MAGSPVRRWARAAPGVALAALISVLHVGCDGDSDGVDLGDVTPPSVLATSPMAGDEAGPDVRLTVVFDEDVDSGSAADGISLIGVAGSVAYDAPTRTAAFEPDEPLDPGAYTLSIRSVRDLAGNVMVGAVTVSFVVR and QVKLQESGGGLVQPGGSLRLSCASSVPLLSLNNMGWYRQAPGKQRELVAGISYYGRTLYADSVKGRFTISRDDAKNTVFLQMNSLTTEDTAVYYCNAQLLRGNSLLFYWGQGTQVTVSS are the two sequences this post works from. The first is the target, the SbsA Ig-like domain-containing protein from Poribacteria bacterium; the second is the starting binder, a nanobody. All the structures here are modelled, and every effect on binding comes from a computed judgement of the interface, not from an experiment.

Here is the predicted structure of the unmutated complex.
């Protein structure tokens, strides 16, 4: 493919601050056009979490974040935290799922999972930060 | 307030197909992501399929190749086409919508629709 994929206008997801607009359209097809890629210019988004906002969980809860596309594993490890809690992050690309594993079972209380600055493999950074608050009993 | 209503569940024989629908009280373009979850008796609710605002999709391994999530923004409706059903697919299926308010991710659920796969 002597390719240039078709650019597509990106639209920010509802509820996020509109970042600078980037006029890029893309493709991975049997192409054409004025020689411009191509790239994926839409940022990754959080498709699901466990727990969800307002859930109650046990002290051994598994904390997961599912993205709508594959993401850079290092950025997920750096960007996903449970505020005030030591732990580690593992990312599974086939399921697009990052897991935060606390070093110790969680004490009863309120917790906030924070996801920020995660980027896709093309380098687009998620728009804003995402937090999910839940309770351990 | 986002309200979601599922329909299309029912009794079906193994190998059969069903199409679930989830009607939203608000435009889908005003929501971040949509998904289908299911919960079988005695089991935890699990993600079956998700579709993002940007149209990207993800499926649980157990349903890949058999289920297809889609959205119709004009009808404010998300669909789950379920083919090649097995008894392991028996569950209550729930529609889910996500809305990011500031940094807080909010979750909205439908009432659920029963899918029963039985000979």
């Amino acid at each position: 493919m002597a390719g240039s994929p078709v650019r597509r206008w990106a639209r920010a997801a509802p509820g996020v601050a509109l970042a600078a607009l980037i006029s890029v359209l893309h493709v991975g097809c049997d192409g054409d056009s004025d020689g411009v890629d191509l790239g994926d210019v839409t940022p990754p988004s959080v498709l699901a979490t466990s727990p969800m906002a307002g859930d109650e969980a046990g002290p051994d809860v598994r904390l997961t974040v599912v993205f709508d596309e594959d993401v850079d594993s290092g950025s997920a490890a750096d960007g996903i935290s449970l505020i005030g809690v030591a732990g580690s992050v593992a990312y599974d690309a086939p399921t697009r799922t990052a897991a935060f594993e606390p070093d110790e079972p969680l004490d009863p209380g309120a917790y906030t999972l924070s996801i920020r600055s995660v980027r896709d493999l093309a380098g687009n950074v998620m728009v804003g930060a995402v937090t999910v608050s839940f309770v351990v009993r | 307030q986002v309200k979601l209503q599922e329909s299309g569940g029912g009794l079906v024989q193994p190998g059969g197909s069903l199409r679930l629908s989830c009607a939203s009280s608000v435009p889908l373009l005003s929501l971040n992501n949509m998904g289908w979850y299911r919960q079988a008796p005695g089991k935890q609710r699990e993600l079956v399929a998700g579709i993002s605002y940007y149209g990207r999709t993800l499926y649980a391994d157990s349903v890949k190749g058999r289920f297809t999530i889609s959205r119709d923004d004009a009808k404010n409706t998300v669909f789950l086409q379920m083919n090649s059903l097995t008894t392991e697919d028996t569950a209550v299926y729930y529609c889910n919508a996500q809305l990011l308010r500031g940094n807080s991710l909010l979750f909205y659920w439908g009432q659920g629709t029963q899918v029963t796969v039985s000979s």

Q: Trial 1 makes the mutation N33H in CDR1 of the starting design, trading a small polar side chain for a larger aromatic ring. How does the design fare?

A: N33H is far less likely to bind, by the model, so the starting design stays the running best. There, the binder's Asn33 packs against the target's Leu47 and its side chain hydrogen-bonds to the backbone of Val46. With His33 the binder can no longer be placed with confidence, so no new contacts can be read. The bulkier ring probably fits poorly where the compact amide sat.

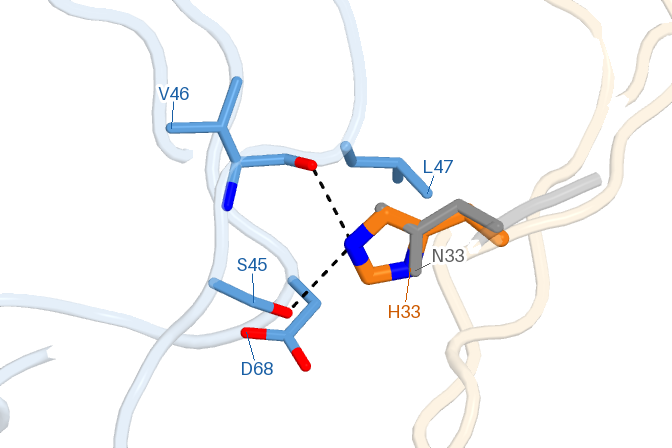
N33H in close-up, with the old side chain in gray, the new one in orange and the target's Ser45, Val46, Leu47 and Asp68 in blue. The close-ups each come from a single predicted structure, whose polar contacts are dashed; the text counts only contacts that most of the models share.

Q: Trial 2 turns to CDR2 with R56H, replacing a long, positively charged side chain with a shorter one that is mostly neutral at physiological pH. What does that do?

A: R56H ranks far lower in the computed comparison and is not carried forward. The binder's Arg56 forms salt bridges with the target's Asp68 and Glu69, and hydrogen-bonds to Thr42 and to the backbone of Thr42 and Pro43. His56 still touches Thr42, Asp68 and Glu69, with hydrogen bonds to the first two, but the salt bridges are gone. Losing a full positive charge beside two acids is the likely cost.

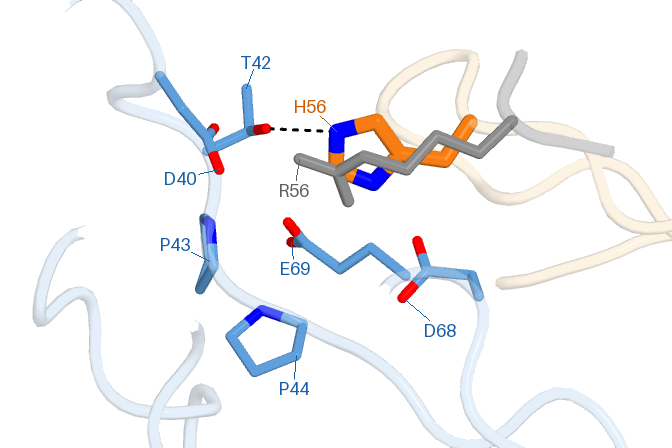
R56H in close-up, with the target's Asp40, Thr42, Pro43, Pro44, Asp68 and Glu69.

Q: In trial 3 the mutation is N32L, next door to Asn33 in CDR1. A polar side chain becomes an oily one of similar size. Is that a help or a hindrance?

A: N32L outperforms the starting design in silico and becomes the running best. Asn32 had hydrogen-bonded to the backbone of the target's Pro14. Leu32 makes only light contact with the target's Ser45 and Val46, but the whole binder shifts, and its Tyr54 now packs against Ser45 as well. Since Leu32 itself gains so little, the benefit probably lies in the new placement.

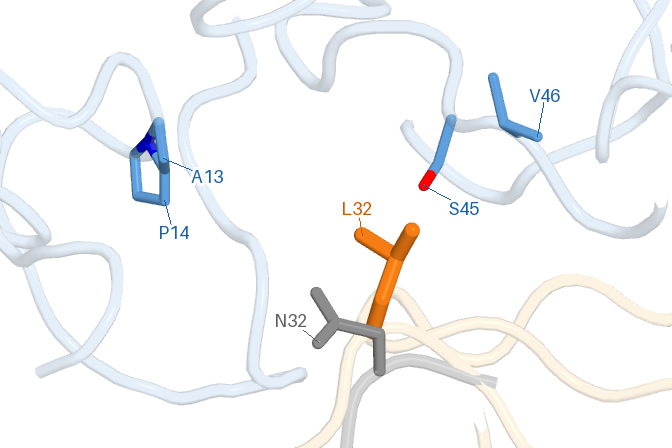
N32L in close-up, with the target's Ala13, Pro14, Ser45 and Val46.

Q: Trial 4 makes two CDR2 mutations at once, I51V + Y53N. One trims an oily side chain slightly; the other swaps a large aromatic for a small amide. Where does the pair land?

A: The pair is favored by the calculation, and both mutations join the running best. Tyr53 had packed along the target's Arg11 to Pro14 in the starting design, but after the shift in trial 3 it had no lasting contact with the target. Asn53 now lightly touches Ser45, while residue 51 grazes the target's Leu47 before and after. The binder shifts again. These faint contacts don't explain the gain, and the trial can't say which mutation matters.

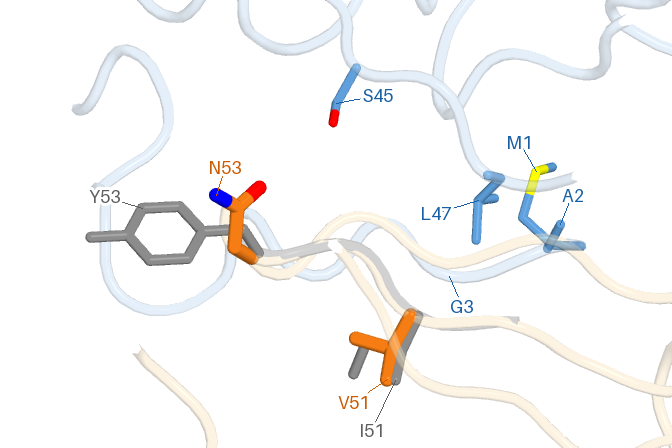
I51V + Y53N in close-up, with the target's Met1, Ala2, Gly3, Ser45 and Leu47.

Q: Trial 5 moves to CDR3 with S104D, which puts a negative charge where there was a small hydroxyl. Does the model respond?

A: Hardly: S104D ranks level with the running best, which stays as it was. Ser104 only brushes the target's Thr131, whereas Asp104 hydrogen-bonds to it. The extra bond brings no predicted benefit, perhaps because the binder's neighboring Asn103 and Leu105 already hold Thr131 through their backbones.

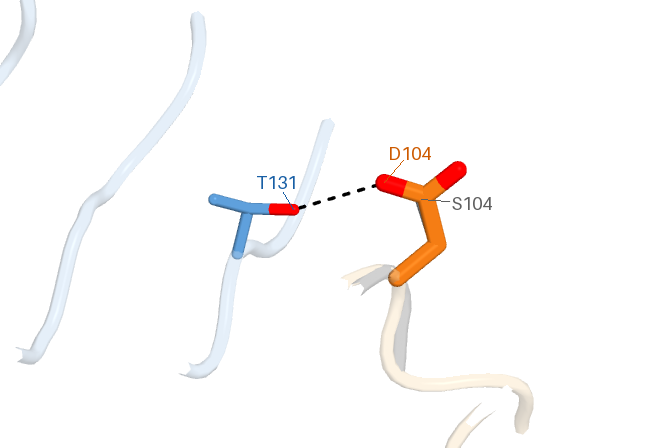
S104D in close-up, with the target's Thr131.

Q: Trial 6 is F107A, also in CDR3, cutting a large aromatic side chain down to a single methyl group. What follows from removing so much bulk?

A: F107A is more likely to bind, by the model, and is carried forward. Phe107 had packed on the target's Met52 and Ala53; Ala107 keeps only Met52. Around it, though, the binder's Asn96 and Gln98 both come to pack on Met52. Gln98 also gains a hydrogen bond to Thr49, giving up the one to the backbone of Leu47. The smaller side chain probably makes room for these neighbors.

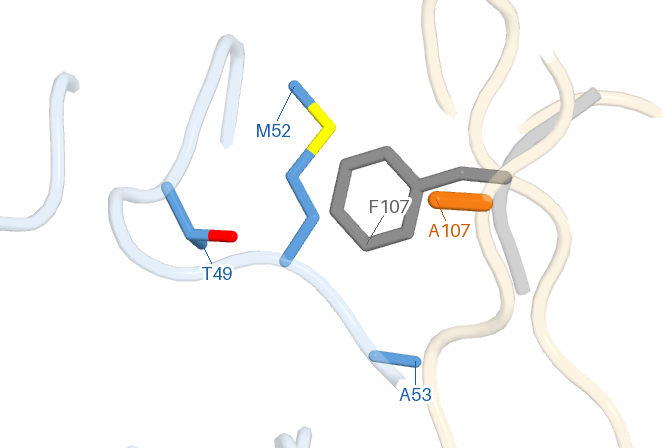
F107A in close-up, with the target's Thr49, Met52 and Ala53.

Q: Trial 7 pairs two CDR2 mutations, G50D + L58D, bringing in two negative charges, one of them in place of an oily side chain. How does the running best take them?

A: Badly: the pair is strongly disfavored by the calculation and is dropped. Gly50 only grazes the target's Leu47, but Leu58 packs against Leu47, Val66 and Arg96. With both aspartates in place, the model finds no placement it trusts. Putting a charge where Leu58 met oily residues is a plausible cause, though the two mutations were never separated.

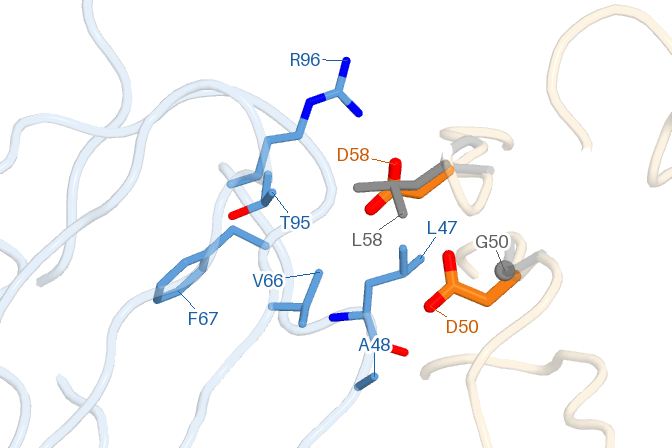
G50D + L58D, laid onto the earlier design's pose, with the target's Leu47, Ala48, Val66, Phe67, Thr95 and Arg96.

Q: Trial 8 returns to position 32 in CDR1 with L32E, exchanging the oily leucine for a negatively charged side chain. Does the charge matter?

A: Not noticeably; L32E comes out even with the running best, which is kept. Leu32 had only light contact with the target's Ser45 and Val46. Glu32 hydrogen-bonds to Ser45, and the binder settles into a somewhat different position. One added bond at a lightly used spot seems to count for little.

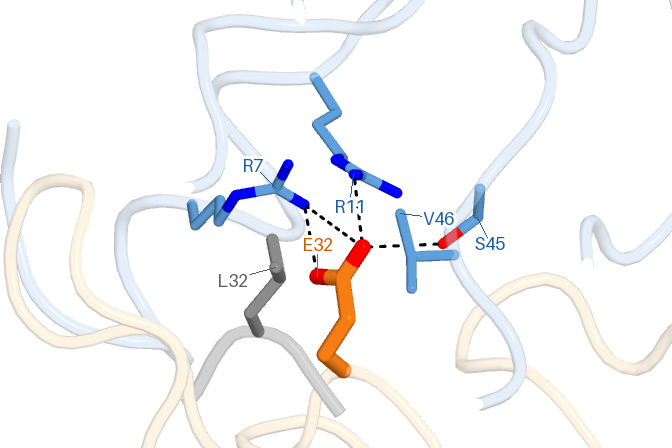
L32E in close-up, with the target's Arg7, Arg11, Ser45 and Val46.

Q: In trial 9, L58W enlarges the oily side chain at position 58 of CDR2 into a broad aromatic one. Is bigger better?

A: Neither better nor worse: L58W is predicted to bind about as well, and Leu58 stays. Trp58 still packs on the target's Leu47 and Val66 and adds a hydrogen bond to the backbone of Thr95. It gives up the packing on Arg96, and elsewhere the binder's Gln98 loses its packing on Met52. Gains and losses may simply offset each other.

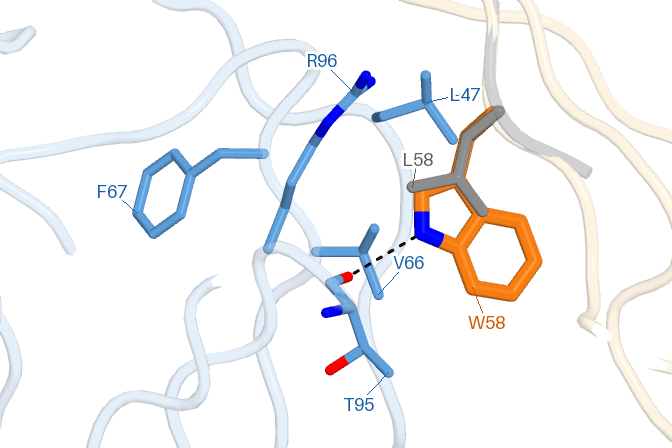
L58W in close-up, with the target's Leu47, Val66, Phe67, Thr95 and Arg96.

Q: Trial 10 is S104N, placing a neutral amide at the CDR3 position where aspartate was tried. Does dropping the charge change the picture?

A: It doesn't, since S104N performs on a par with the running best in silico and is not adopted. Like Asp104, Asn104 hydrogen-bonds to the target's Thr131, which Ser104 merely brushes. Meanwhile the binder's Arg56 loses a salt bridge with the target's Asp40. That loss may cancel whatever the new bond adds.

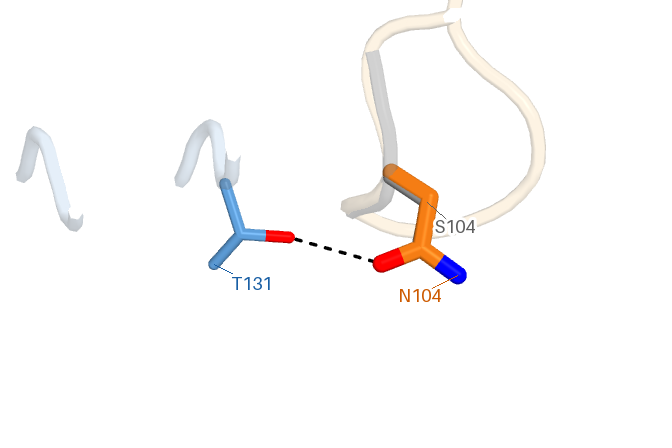
S104N in close-up, with the target's Thr131.

Q: Trial 11 keeps the amide but lengthens the side chain, with S104Q. Can the extra reach find something useful?

A: The calculation sees no real difference, and Ser104 remains. Gln104 makes only light contact with the target, touching Ser133 as well as Thr131. Away from the mutation, the binder's framework Arg45 gains a salt bridge with the target's Asp55, yet the ranking doesn't move. The longer side chain probably finds no firm partner here.

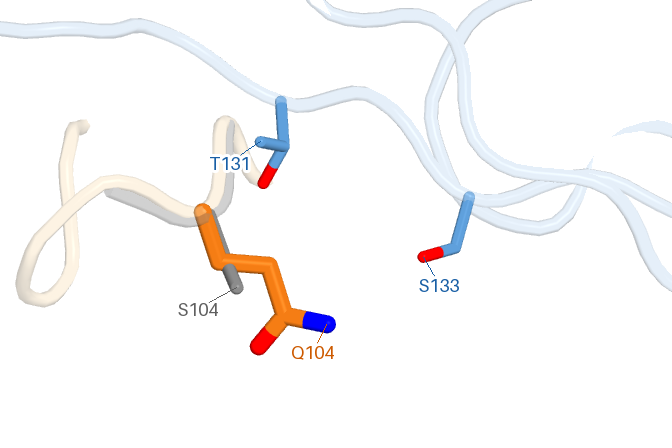
S104Q in close-up, with the target's Thr131 and Ser133.

Q: Trial 12, L32N, puts the starting design's asparagine back into CDR1, now alongside the later mutations. Does leucine still hold an edge?

A: No clear edge remains: L32N ranks about equal to the running best, which keeps Leu32. Asn32 now hydrogen-bonds to the backbone of the target's Val46, not to Pro14 as it did at the start. In exchange, the binder's Asn33 loses its hydrogen bond to the backbone of Leu47. One polar contact seems to replace another.

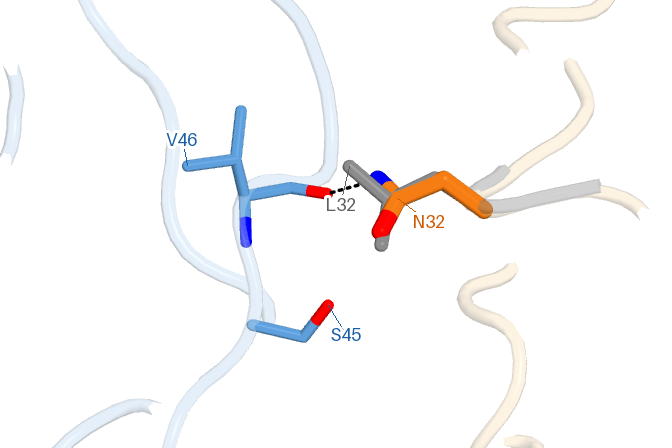
L32N in close-up, with the target's Ser45 and Val46.

Q: Trial 13 joins L29D in CDR1 with V51A in CDR2, a new negative charge plus a further trim of a small oily side chain. What is the combined effect?

A: Combined, they leave the prediction essentially unchanged, and neither is carried forward. Residue 29 has no lasting contact with the target as leucine or as aspartate. Val51 grazes the target's Leu47, while Ala51 packs on Trp9 after the binder shifts. The new contact brings no visible gain, and the separate effects remain unknown.

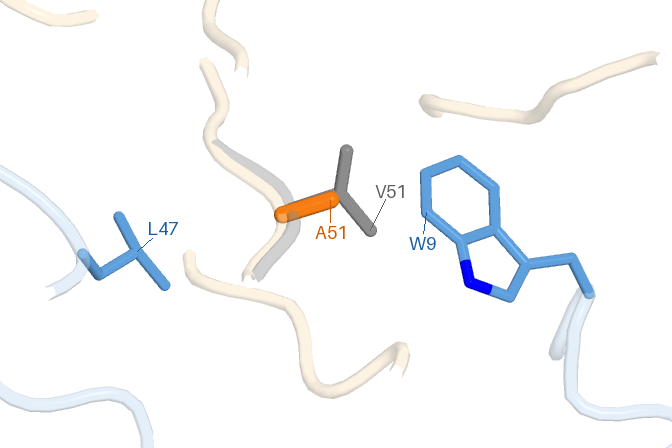
L29D + V51A at position 51, with the old binder laid onto the new pose and the target's Trp9 and Leu47.

Q: Trial 14 tries L32Q, a longer neutral amide at the same CDR1 position. Does it stand out from the other side chains tried there?

A: It doesn't: L32Q is neither favored nor disfavored by the calculation, and the running best stands. Gln32 hydrogen-bonds to the target's Ser45, as Glu32 did, where Leu32 made only light contact. Oily, charged and neutral polar side chains all rank alike here in the current design, which suggests that the position carries little of the predicted binding.

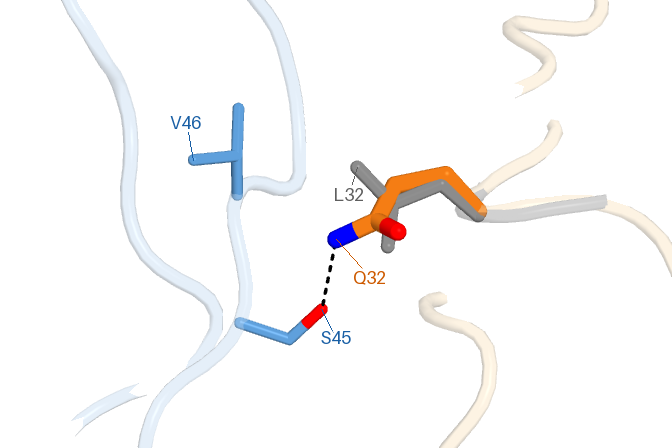
L32Q in close-up, with the target's Ser45 and Val46.

Q: Trial 15 is S52A in CDR2, which removes a single hydroxyl group. Can so small a change be felt?

A: It can, because S52A underperforms the running best in silico, and Ser52 is kept. Ser52 packs on the target's Asp68 and hydrogen-bonds to it; Ala52 only packs. Elsewhere the binder's Gln98 regains a hydrogen bond to the backbone of Leu47, but Asn53 and Tyr54 lose their contacts with Ser45, and Asn96 its packing on Met52. Alanine's inability to hydrogen-bond through its side chain is the likeliest root of the drop.

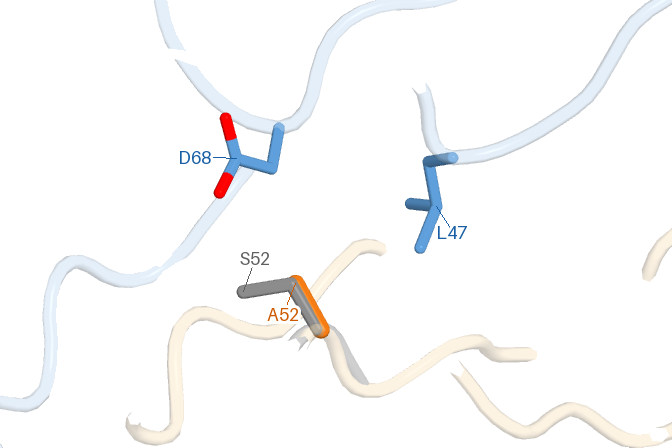
S52A in close-up, with the old binder laid onto the new pose and the target's Leu47 and Asp68.

The overall best is the design reached in trial 6, which carries N32L + I51V + Y53N + F107A. It ranks far higher than the starting design, and its modelled interface is a confident one. Its sequence is: QVKLQESGGGLVQPGGSLRLSCASSVPLLSLLNMGWYRQAPGKQRELVAGVSNYGRTLYADSVKGRFTISRDDAKNTVFLQMNSLTTEDTAVYYCNAQLLRGNSLLAYWGQGTQVTVSS

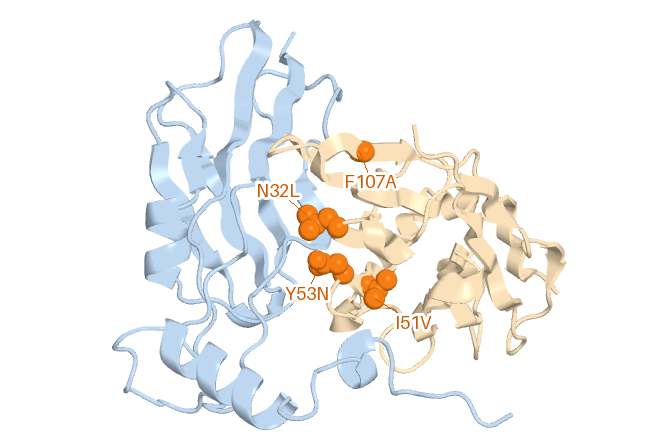
The whole complex, with the target in pale blue, the binder in pale orange and the side chains that differ from the start as orange spheres.

What does this target want from a binder? The predictions favor a positive charge at position 56, where Arg56 meets the target's Asp40, Asp68 and Glu69, and a small hydroxyl at 52 to hydrogen-bond with Asp68. They favor a compact amide at 33, beside Val46 and Leu47, over histidine. Position 58 suits an oily side chain, leucine or tryptophan alike, against Leu47 and Val66; aspartate there looks risky, though it was tried only together with G50D. Around Met52, a small residue at 107 does better than a bulky aromatic, letting Asn96 and Gln98 join Tyr37 and Trp109. Along the target's strand from Val130 to Val132, Leu100 and Leu105 supply oily packing while Asn103 and Leu105 add backbone hydrogen bonds, but no trial tests these three. Positions 32 and 104 tolerate varied side chains in the later designs, so an extra hydrogen bond there is a poor place to look for gains. The benefit of I51V + Y53N is still shared between the two.